# Nanobody variants against a Salinivibrio Fis family regulator

Target, a Fis family transcriptional regulator from Salinivibrio (possibly a single domain): MRKTDKKYDKAIREALTDVCELTMEKVEGFEWLTHEVNYQRFPQSLTVRLMFKDRQTLASFEQSDDYQPALDDMQSRLAAAGVTLKNITRHVQLGTL

Starting nanobody: EVQLVESGGRLVRTGGSLRLSCAASGSISDIYIMGWFRQAPGKEREVVALIHIRSDRTWHADFVKGRFTISRDNAKNTVYLQMNSLKPEDTAVYYCAAQELPYPFQYWGQGTQVTVSS

In silico complex, binder last:
Amino acid sequence: MRKTDKKYDKAIREALTDVCELTMEKVEGFEWLTHEVNYQRFPQSLTVRLMFKDRQTLASFEQSDDYQPALDDMQSRLAAAGVTLKNITRHVQLGTL
Amino acid sequence: EVQLVESGGRLVRTGGSLRLSCAASGSISDIYIMGWFRQAPGKEREVVALIHIRSDRTWHADFVKGRFTISRDNAKNTVYLQMNSLKPEDTAVYYCAAQELPYPFQYWGQGTQVTVSS
């Protein structure tokens, strides 16, 4: 991993930890998040998966007024970390345990 | 790095109880979630129960609700799985696992065998 990849990796981890904690406070049924990234295809390959306790809470979130603001917050925090994503929804997946 | 060591797996009869333990050591300050997974022969590994280290919030799979309880002792960096009303279907190798945000679960114990006889 290159020095610049290590800097991005650290910055992404810090940003997504903040996203996770904020989303935990605001969103019913959200449990945790994970991410994957391939630095040979960066930032296009960055994927963040939001994990919910069950299908009902996932669907409620996706249909709620909290959905878009949560994605906007993630996009902003990643941008502050130097990761600019044109279309945040292409980088976010929702899942259940 | 993080090391996880499970203990407590053994043979028990249907309806019995068992307590599994998982001791965590190493660079544990960044661990966000710990939990228990299980794998029966010929089946995929499945999540049994999770506990959030900072908040103690827990999650249990539907197939164990009311029977299994995850807990932890912060002073000992140890997570437990209390298993009650055991059934033959619970026979599996039980693995302790830990997640460091925002990665998938990446630290795994060696597994402890639980066998429930009829």
């Amino acid at each position: 991993m290159r020095k610049t990849d290590k800097k991005y990796d650290k910055a992404i981890r810090e940003a997504l930890t903040d996203v996770c904690e904020l989303t935990m406070e605001k969103v019913e049924g959200f449990e945790w998040l994970t991410h994957e990234v391939n630095y040979q295809r960066f930032p296009q390959s960055l994927t963040v998966r939001l994990m919910f306790k069950d299908r009902q809470t996932l669907a409620s979130f996706e249909q709620s007024d909290d959905y878009q603001p949560a994605l906007d917050d993630m996009q902003s925090r990643l941008a502050a970390a130097g990761v600019t994503l044109k279309n945040i929804t292409r980088h976010v997946q929702l899942g259940t345990l | 790095e993080v090391q996880l060591v499970e203990s407590g797996g053994r043979l028990v009869r249907t309806g019995g109880s068992l307590r599994l333990s998982c001791a965590a050591s190493g660079s544990i300050s960044d661990i966000y979630i710990m939990g228990w997974f299980r794998q029966a022969p010929g089946k995929e590994r499945e999540v049994v129960a999770l506990i959030h280290i900072r908040s103690d919030r827990t999650w249990h799979a539907d197939f164990v609700k009311g029977r299994f309880t995850i807990s932890r002792d912060n002073a000992k960096n140890t997570v437990y799985l209390q298993m009650n009303s055991l059934k033959p279907e619970d026979t599996a190798v039980y693995y302790c696992a830990a997640q460091e945000l925002p990665y998938p679960f990446q630290y795994w114990g060696q597994g402890t065998q639980v066998t429930v006889s009829s």

The site spans a helical stretch of the target, from Asp9 to Met24, and a strand from Phe30 to His35, with loop residues Lys53 and Leu97 also taking part. All three of the binder's CDR loops reach it. Residues are numbered sequentially along each chain, not by an antibody scheme. All structures and effects described here are computed, and none is confirmed by experiment.

## CDR2 at target Glu31 and Glu21

The first mutant carries His52Pro, at a binder histidine that rests against target Glu31 and hydrogen-bonds to its backbone. Predicted binding worsens sharply, and the start remains the running best. No reliable pose emerges, perhaps because proline cannot donate that bond and also constrains the loop.

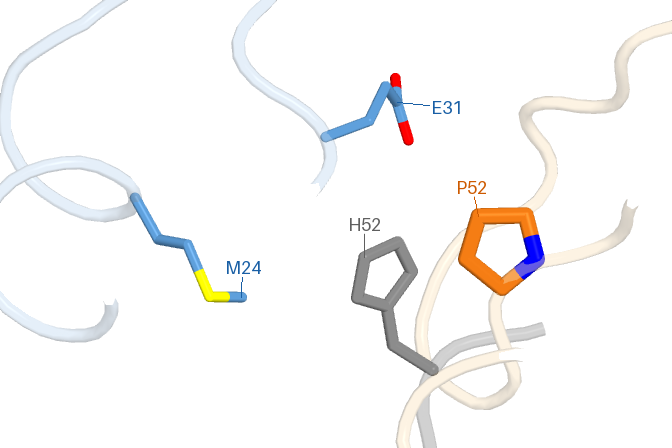
His52Pro near target Met24 and Glu31, with the old side chain in gray, the new one in orange and target residues in blue. In every panel, a dashed line is a polar contact in that particular model; the text counts only contacts that most of the models share.

Arg54Lys replaces the binder arginine that forms a salt bridge with target Glu21. Following this edit, the nanobody is predicted to bind about as strongly as before, and Arg54 stays. The lysine finds no lasting partner, which suggests that the bridge adds little.

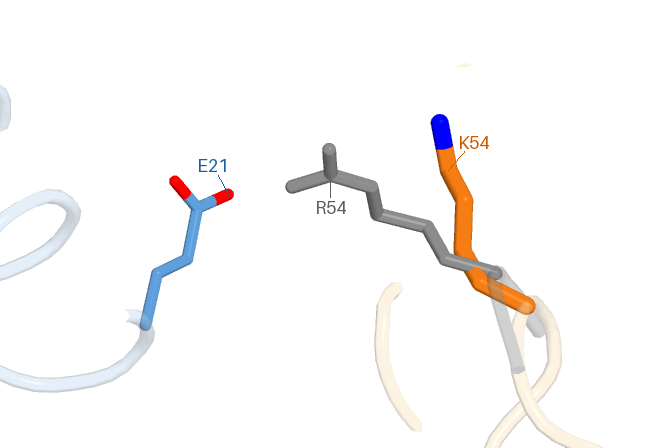
Arg54Lys beside target Glu21.

## CDR3 and CDR2 across the strand and helix

Gln99Leu alters a CDR3 residue that lies against target Trp32 and hydrogen-bonds to the backbone of target Leu33. There is reason to expect that this edit makes binding stronger, and the mutant becomes the running best. Leucine gives up the hydrogen bond but stays on Trp32, where a nonpolar side chain probably suits the indole ring better than an amide does.

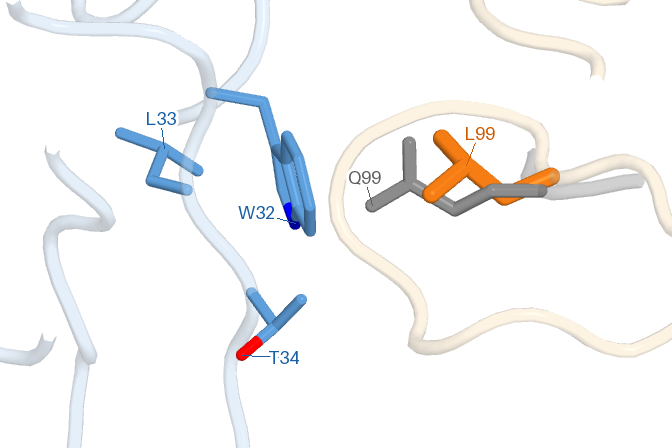
Gln99Leu with target Trp32, Leu33 and Thr34.

With Leu99 carried forward, Tyr103Asn replaces a binder ring that leans on target Arg13 and His35 and hydrogen-bonds to Asp9. Modelled binding worsens greatly. Asparagine only grazes target Thr34 and His35, while binder Trp59 picks up contact with target Glu31. The short amide likely cannot cover the surface that the ring does.

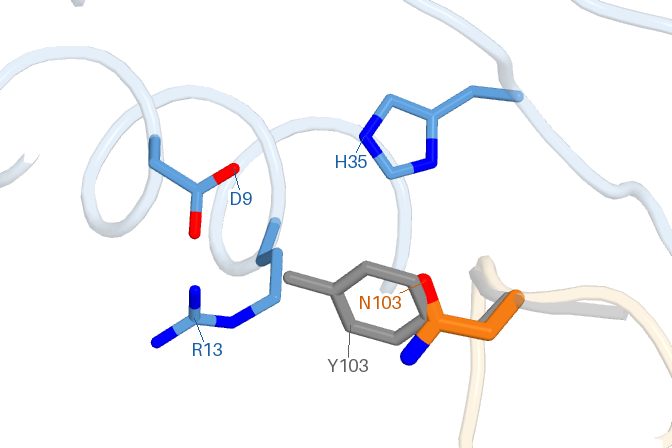
Tyr103Asn with target Asp9, Arg13 and His35.

In CDR2, Arg57Gln changes a residue that lies along target Met24 and hydrogen-bonds to the backbone of Phe30. Following the edit, the nanobody is expected to bind far more weakly. Its placement becomes uncertain, possibly because glutamine lacks the reach and charge that arginine brings to this spot.

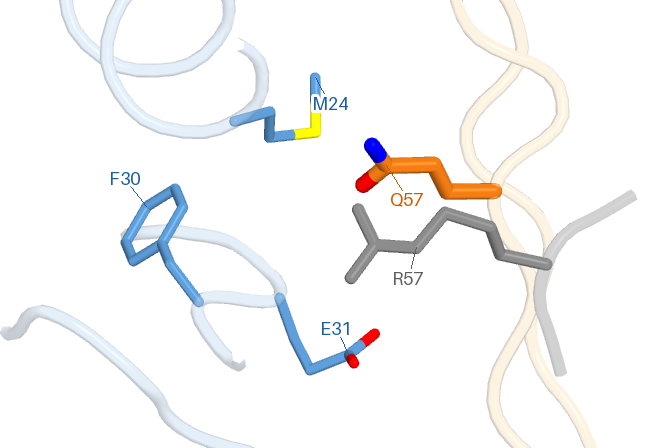
Arg57Gln with target Met24, Phe30 and Glu31.

## CDR1 and CDR3 around target Cys20 and Thr34

Tyr32Phe removes the hydroxyl from a CDR1 tyrosine that, in the running best, touches target Cys20 and Glu21 and hydrogen-bonds to the latter. There is reason to expect little change in binding, and the tyrosine is kept. Phenylalanine sits against target Cys20, Met24 and Trp32, so nonpolar contact may make up for the missing bond.

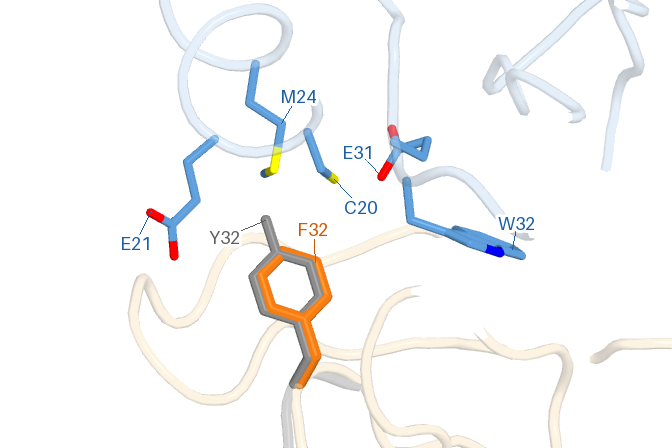
Tyr32Phe among target Cys20, Glu21, Met24, Glu31 and Trp32.

Pro104Val exchanges the CDR3 proline that rests on target Thr34. Computed binding with valine worsens sharply. The mutant has no dependable pose, so contacts cannot explain the result, although a side chain that branches next to the backbone may fit this part of the loop poorly.

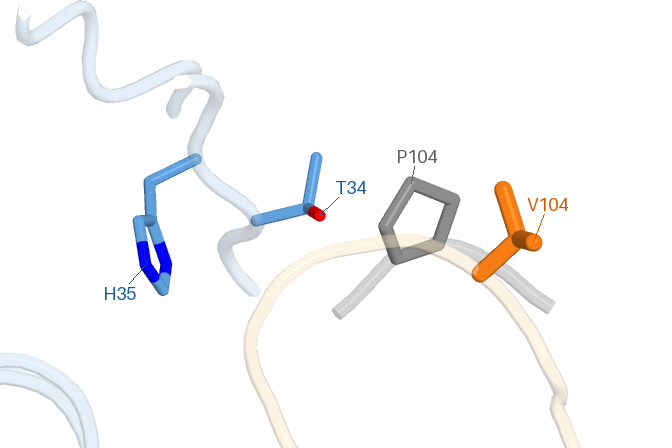
Pro104Val beside target Thr34 and His35.

Leu101Thr puts a smaller, polar residue in place of the binder leucine that covers target Thr17 and Cys20. Following this edit, the nanobody is predicted to bind much more weakly. It cannot be placed with confidence, which suggests that it depends on leucine's nonpolar bulk against the helix.

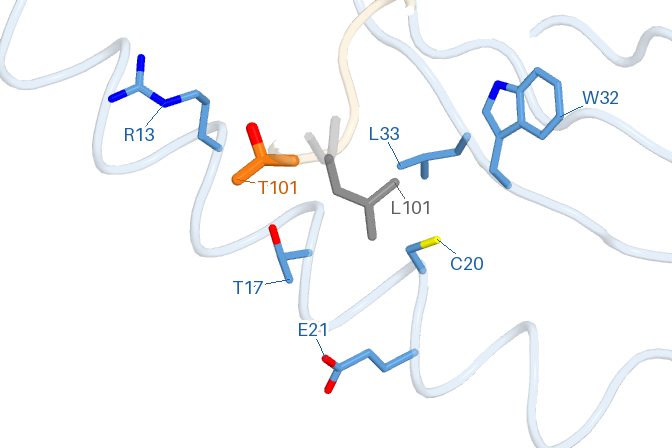
Leu101Thr among target Arg13, Thr17, Cys20, Glu21, Trp32 and Leu33.

Tyr32Gly removes the whole binder side chain that meets target Cys20 and Glu21. There is reason to expect that this makes binding weaker. Glycine keeps no consistent contact with the target. Since phenylalanine is tolerated, the ring appears to be the useful part of this tyrosine.

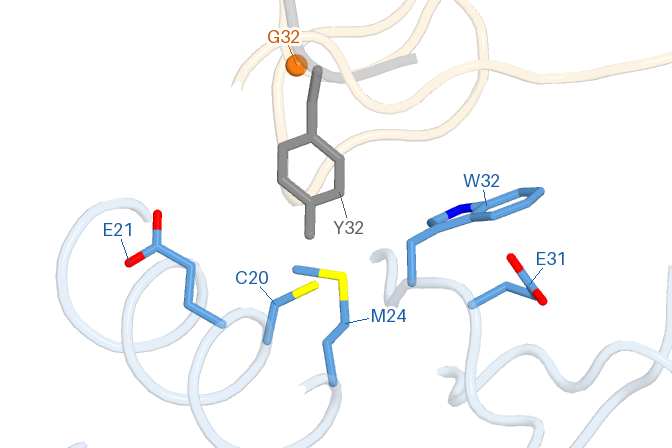
Tyr32Gly among target Cys20, Glu21, Met24, Glu31 and Trp32.

## The strand at target Glu31 and Trp32

His52Arg replaces a binder histidine that, in the running best, touches target Met24 and Glu31 and hydrogen-bonds to Glu31. Predicted binding with arginine worsens greatly. Arginine still touches both residues, bonds to the Glu31 backbone and even forms a salt bridge with its side chain, so the contacts do not account for the loss. Taken with the proline mutant, this may mean that the position needs histidine's particular size and shape.

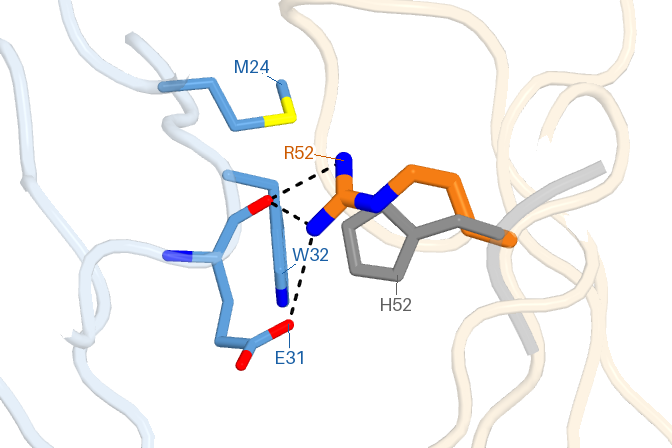
His52Arg with target Met24, Glu31 and Trp32.

Phe105Tyr adds a hydroxyl to the CDR3 ring that lies against target Trp32. Following the edit, the nanobody is expected to bind far more weakly. No well-defined complex results, perhaps because the hydroxyl finds neither room nor a polar partner.

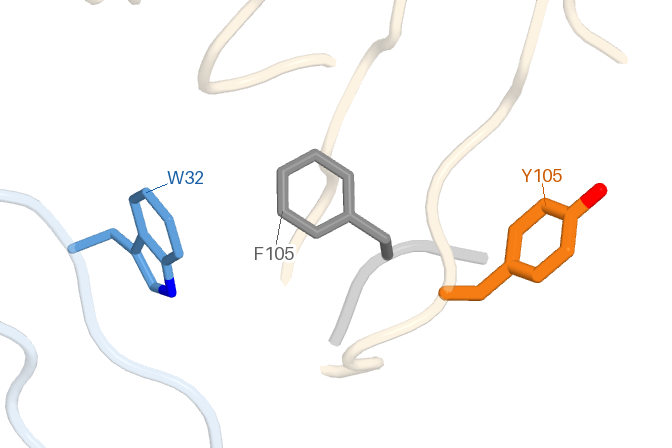
Phe105Tyr beside target Trp32.

Leu99Gly strips away the binder leucine introduced earlier, which also contacts target Trp32. There is reason to expect weaker binding, so Leu99 stays. Glycine has no stable contact, and the nanobody shifts on the target. Binder Leu50 leaves target Leu97, and binder His52 leaves target Glu31. Meanwhile, binder Tyr32 bonds to the backbone of target Leu33, and binder Arg54 meets target Thr17 and forms a salt bridge with Asp18. A side chain at position 99 thus seems to help seat the binder, leucine more effectively than glutamine.

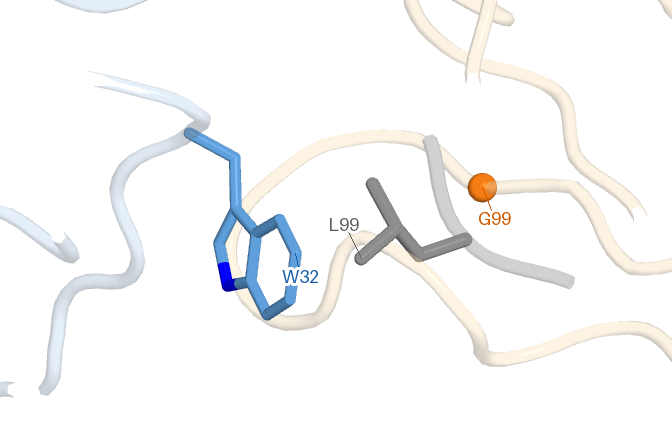
Leu99Gly beside target Trp32.

## CDR3 along target Trp32 to His35

Pro104Asp places a carboxylate where the binder proline meets target Thr34. Predicted binding with aspartate improves greatly, and this mutant becomes the running best. Aspartate still rests on Thr34, while binder Tyr32 loses contact with target Cys20 and binder Tyr103 loses its hydrogen bond to target Asp9. These changes do not explain the gain. Proline is evidently not required, and aspartate may suit the loop's shape or polar surroundings in a way that valine does not.

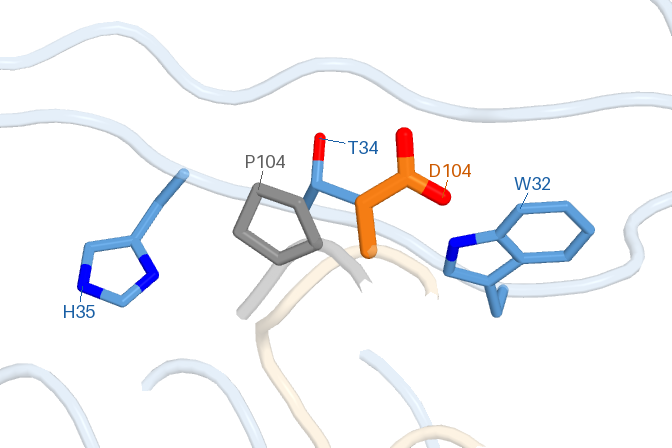
Pro104Asp with target Trp32, Thr34 and His35.

With both Leu99 and Asp104 carried forward, Tyr103Val replaces the binder ring lying on target Arg13 and His35. Following this edit, the nanobody is modelled as binding much more weakly. It has no reliable pose. Neither polar asparagine nor nonpolar valine stands in for tyrosine, which points to a need for the large aromatic ring.

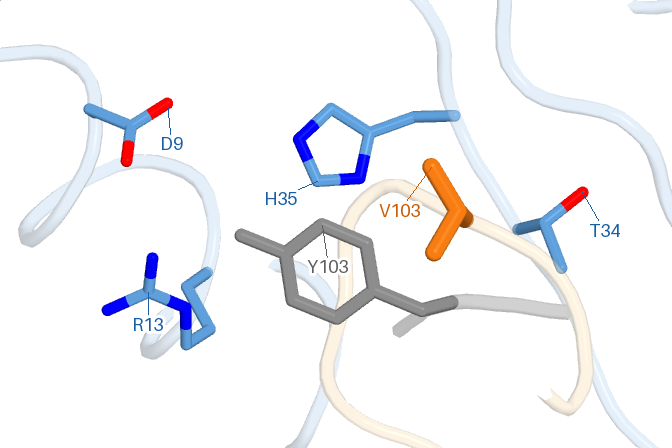
Tyr103Val with target Asp9, Arg13, Thr34 and His35.

Phe105Ile trades the binder ring against target Trp32 for a branched aliphatic side chain. There is reason to expect that this makes binding far weaker. As with tyrosine here, the binding mode is left uncertain. Hydrophobicity alone seems insufficient, and the position probably calls for a flat, wholly nonpolar ring.

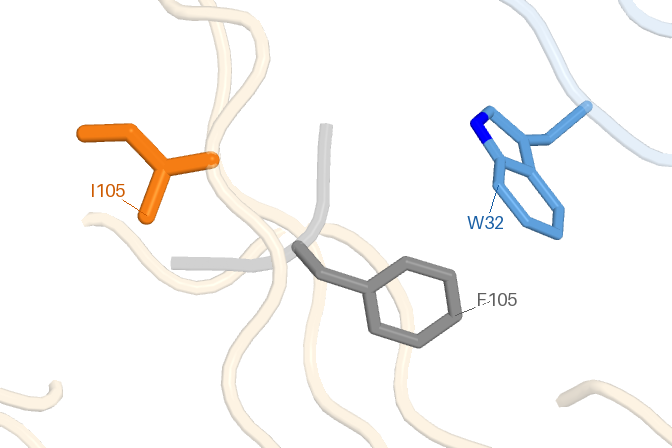
Phe105Ile beside target Trp32.

Pro102Gly changes a binder proline that nestles against target Arg13, Leu16 and His35, while its backbone hydrogen-bonds to both the backbone and side chain of His35. Computed binding with glycine worsens sharply. Those hydrogen bonds survive, but the packing is gone. Elsewhere, binder Tyr32 moves from target Glu21 to Met24, binder Tyr103 regains its bond to target Asp9, and binder Trp59 loses its bond to the backbone of target Lys53. The proline ring likely supplies both a close fit and stiffness in the loop.

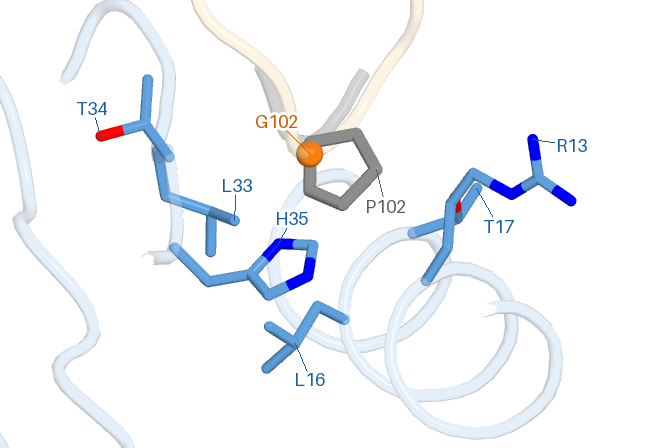
Pro102Gly among target Arg13, Leu16, Thr17, Leu33, Thr34 and His35.

## The whole interface

The best design overall carries Gln99Leu and Pro104Asp: EVQLVESGGRLVRTGGSLRLSCAASGSISDIYIMGWFRQAPGKEREVVALIHIRSDRTWHADFVKGRFTISRDNAKNTVYLQMNSLKPEDTAVYYCAALELPYDFQYWGQGTQVTVSS

It is predicted to bind far better than the start, and its interface is modelled with confidence.

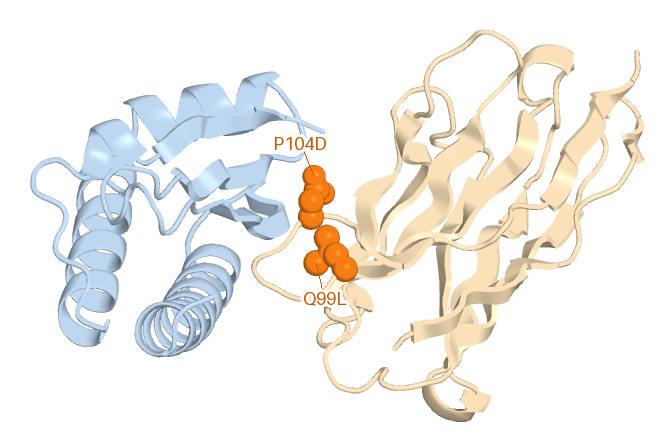
The final complex, with the target in pale blue, the binder in pale orange and the side chains changed by Gln99Leu and Pro104Asp as orange spheres.

The predictions favor a binder whose CDR3 fits closely over both strand and helix. Against target Trp32, they prefer leucine at binder position 99 and phenylalanine at 105. Along the helix and toward target His35, they favor the nonpolar bulk of binder Leu101, the ring of Pro102 and the aromatic face of Tyr103. At binder position 104, next to target Thr34, aspartate does far better than proline, and valine far worse.

In CDR2, the predictions favor keeping His52 and Arg57, which hydrogen-bond to the target strand at Glu31 and Phe30, respectively. There is more freedom facing target Glu21, where binder position 32 accepts tyrosine or phenylalanine and position 54 accepts arginine or lysine. Binder Ile33, Leu50 and Trp59 also touch the target, but no mutant tests them.

The edits to avoid, by these predictions, are those that reduce a packing side chain to glycine, shrink binder residues 101 or 103, or give Phe105 a hydroxyl or an aliphatic replacement. An added salt bridge or a preserved hydrogen bond does not ensure good predicted binding here, and the fit of the side chain appears to matter more.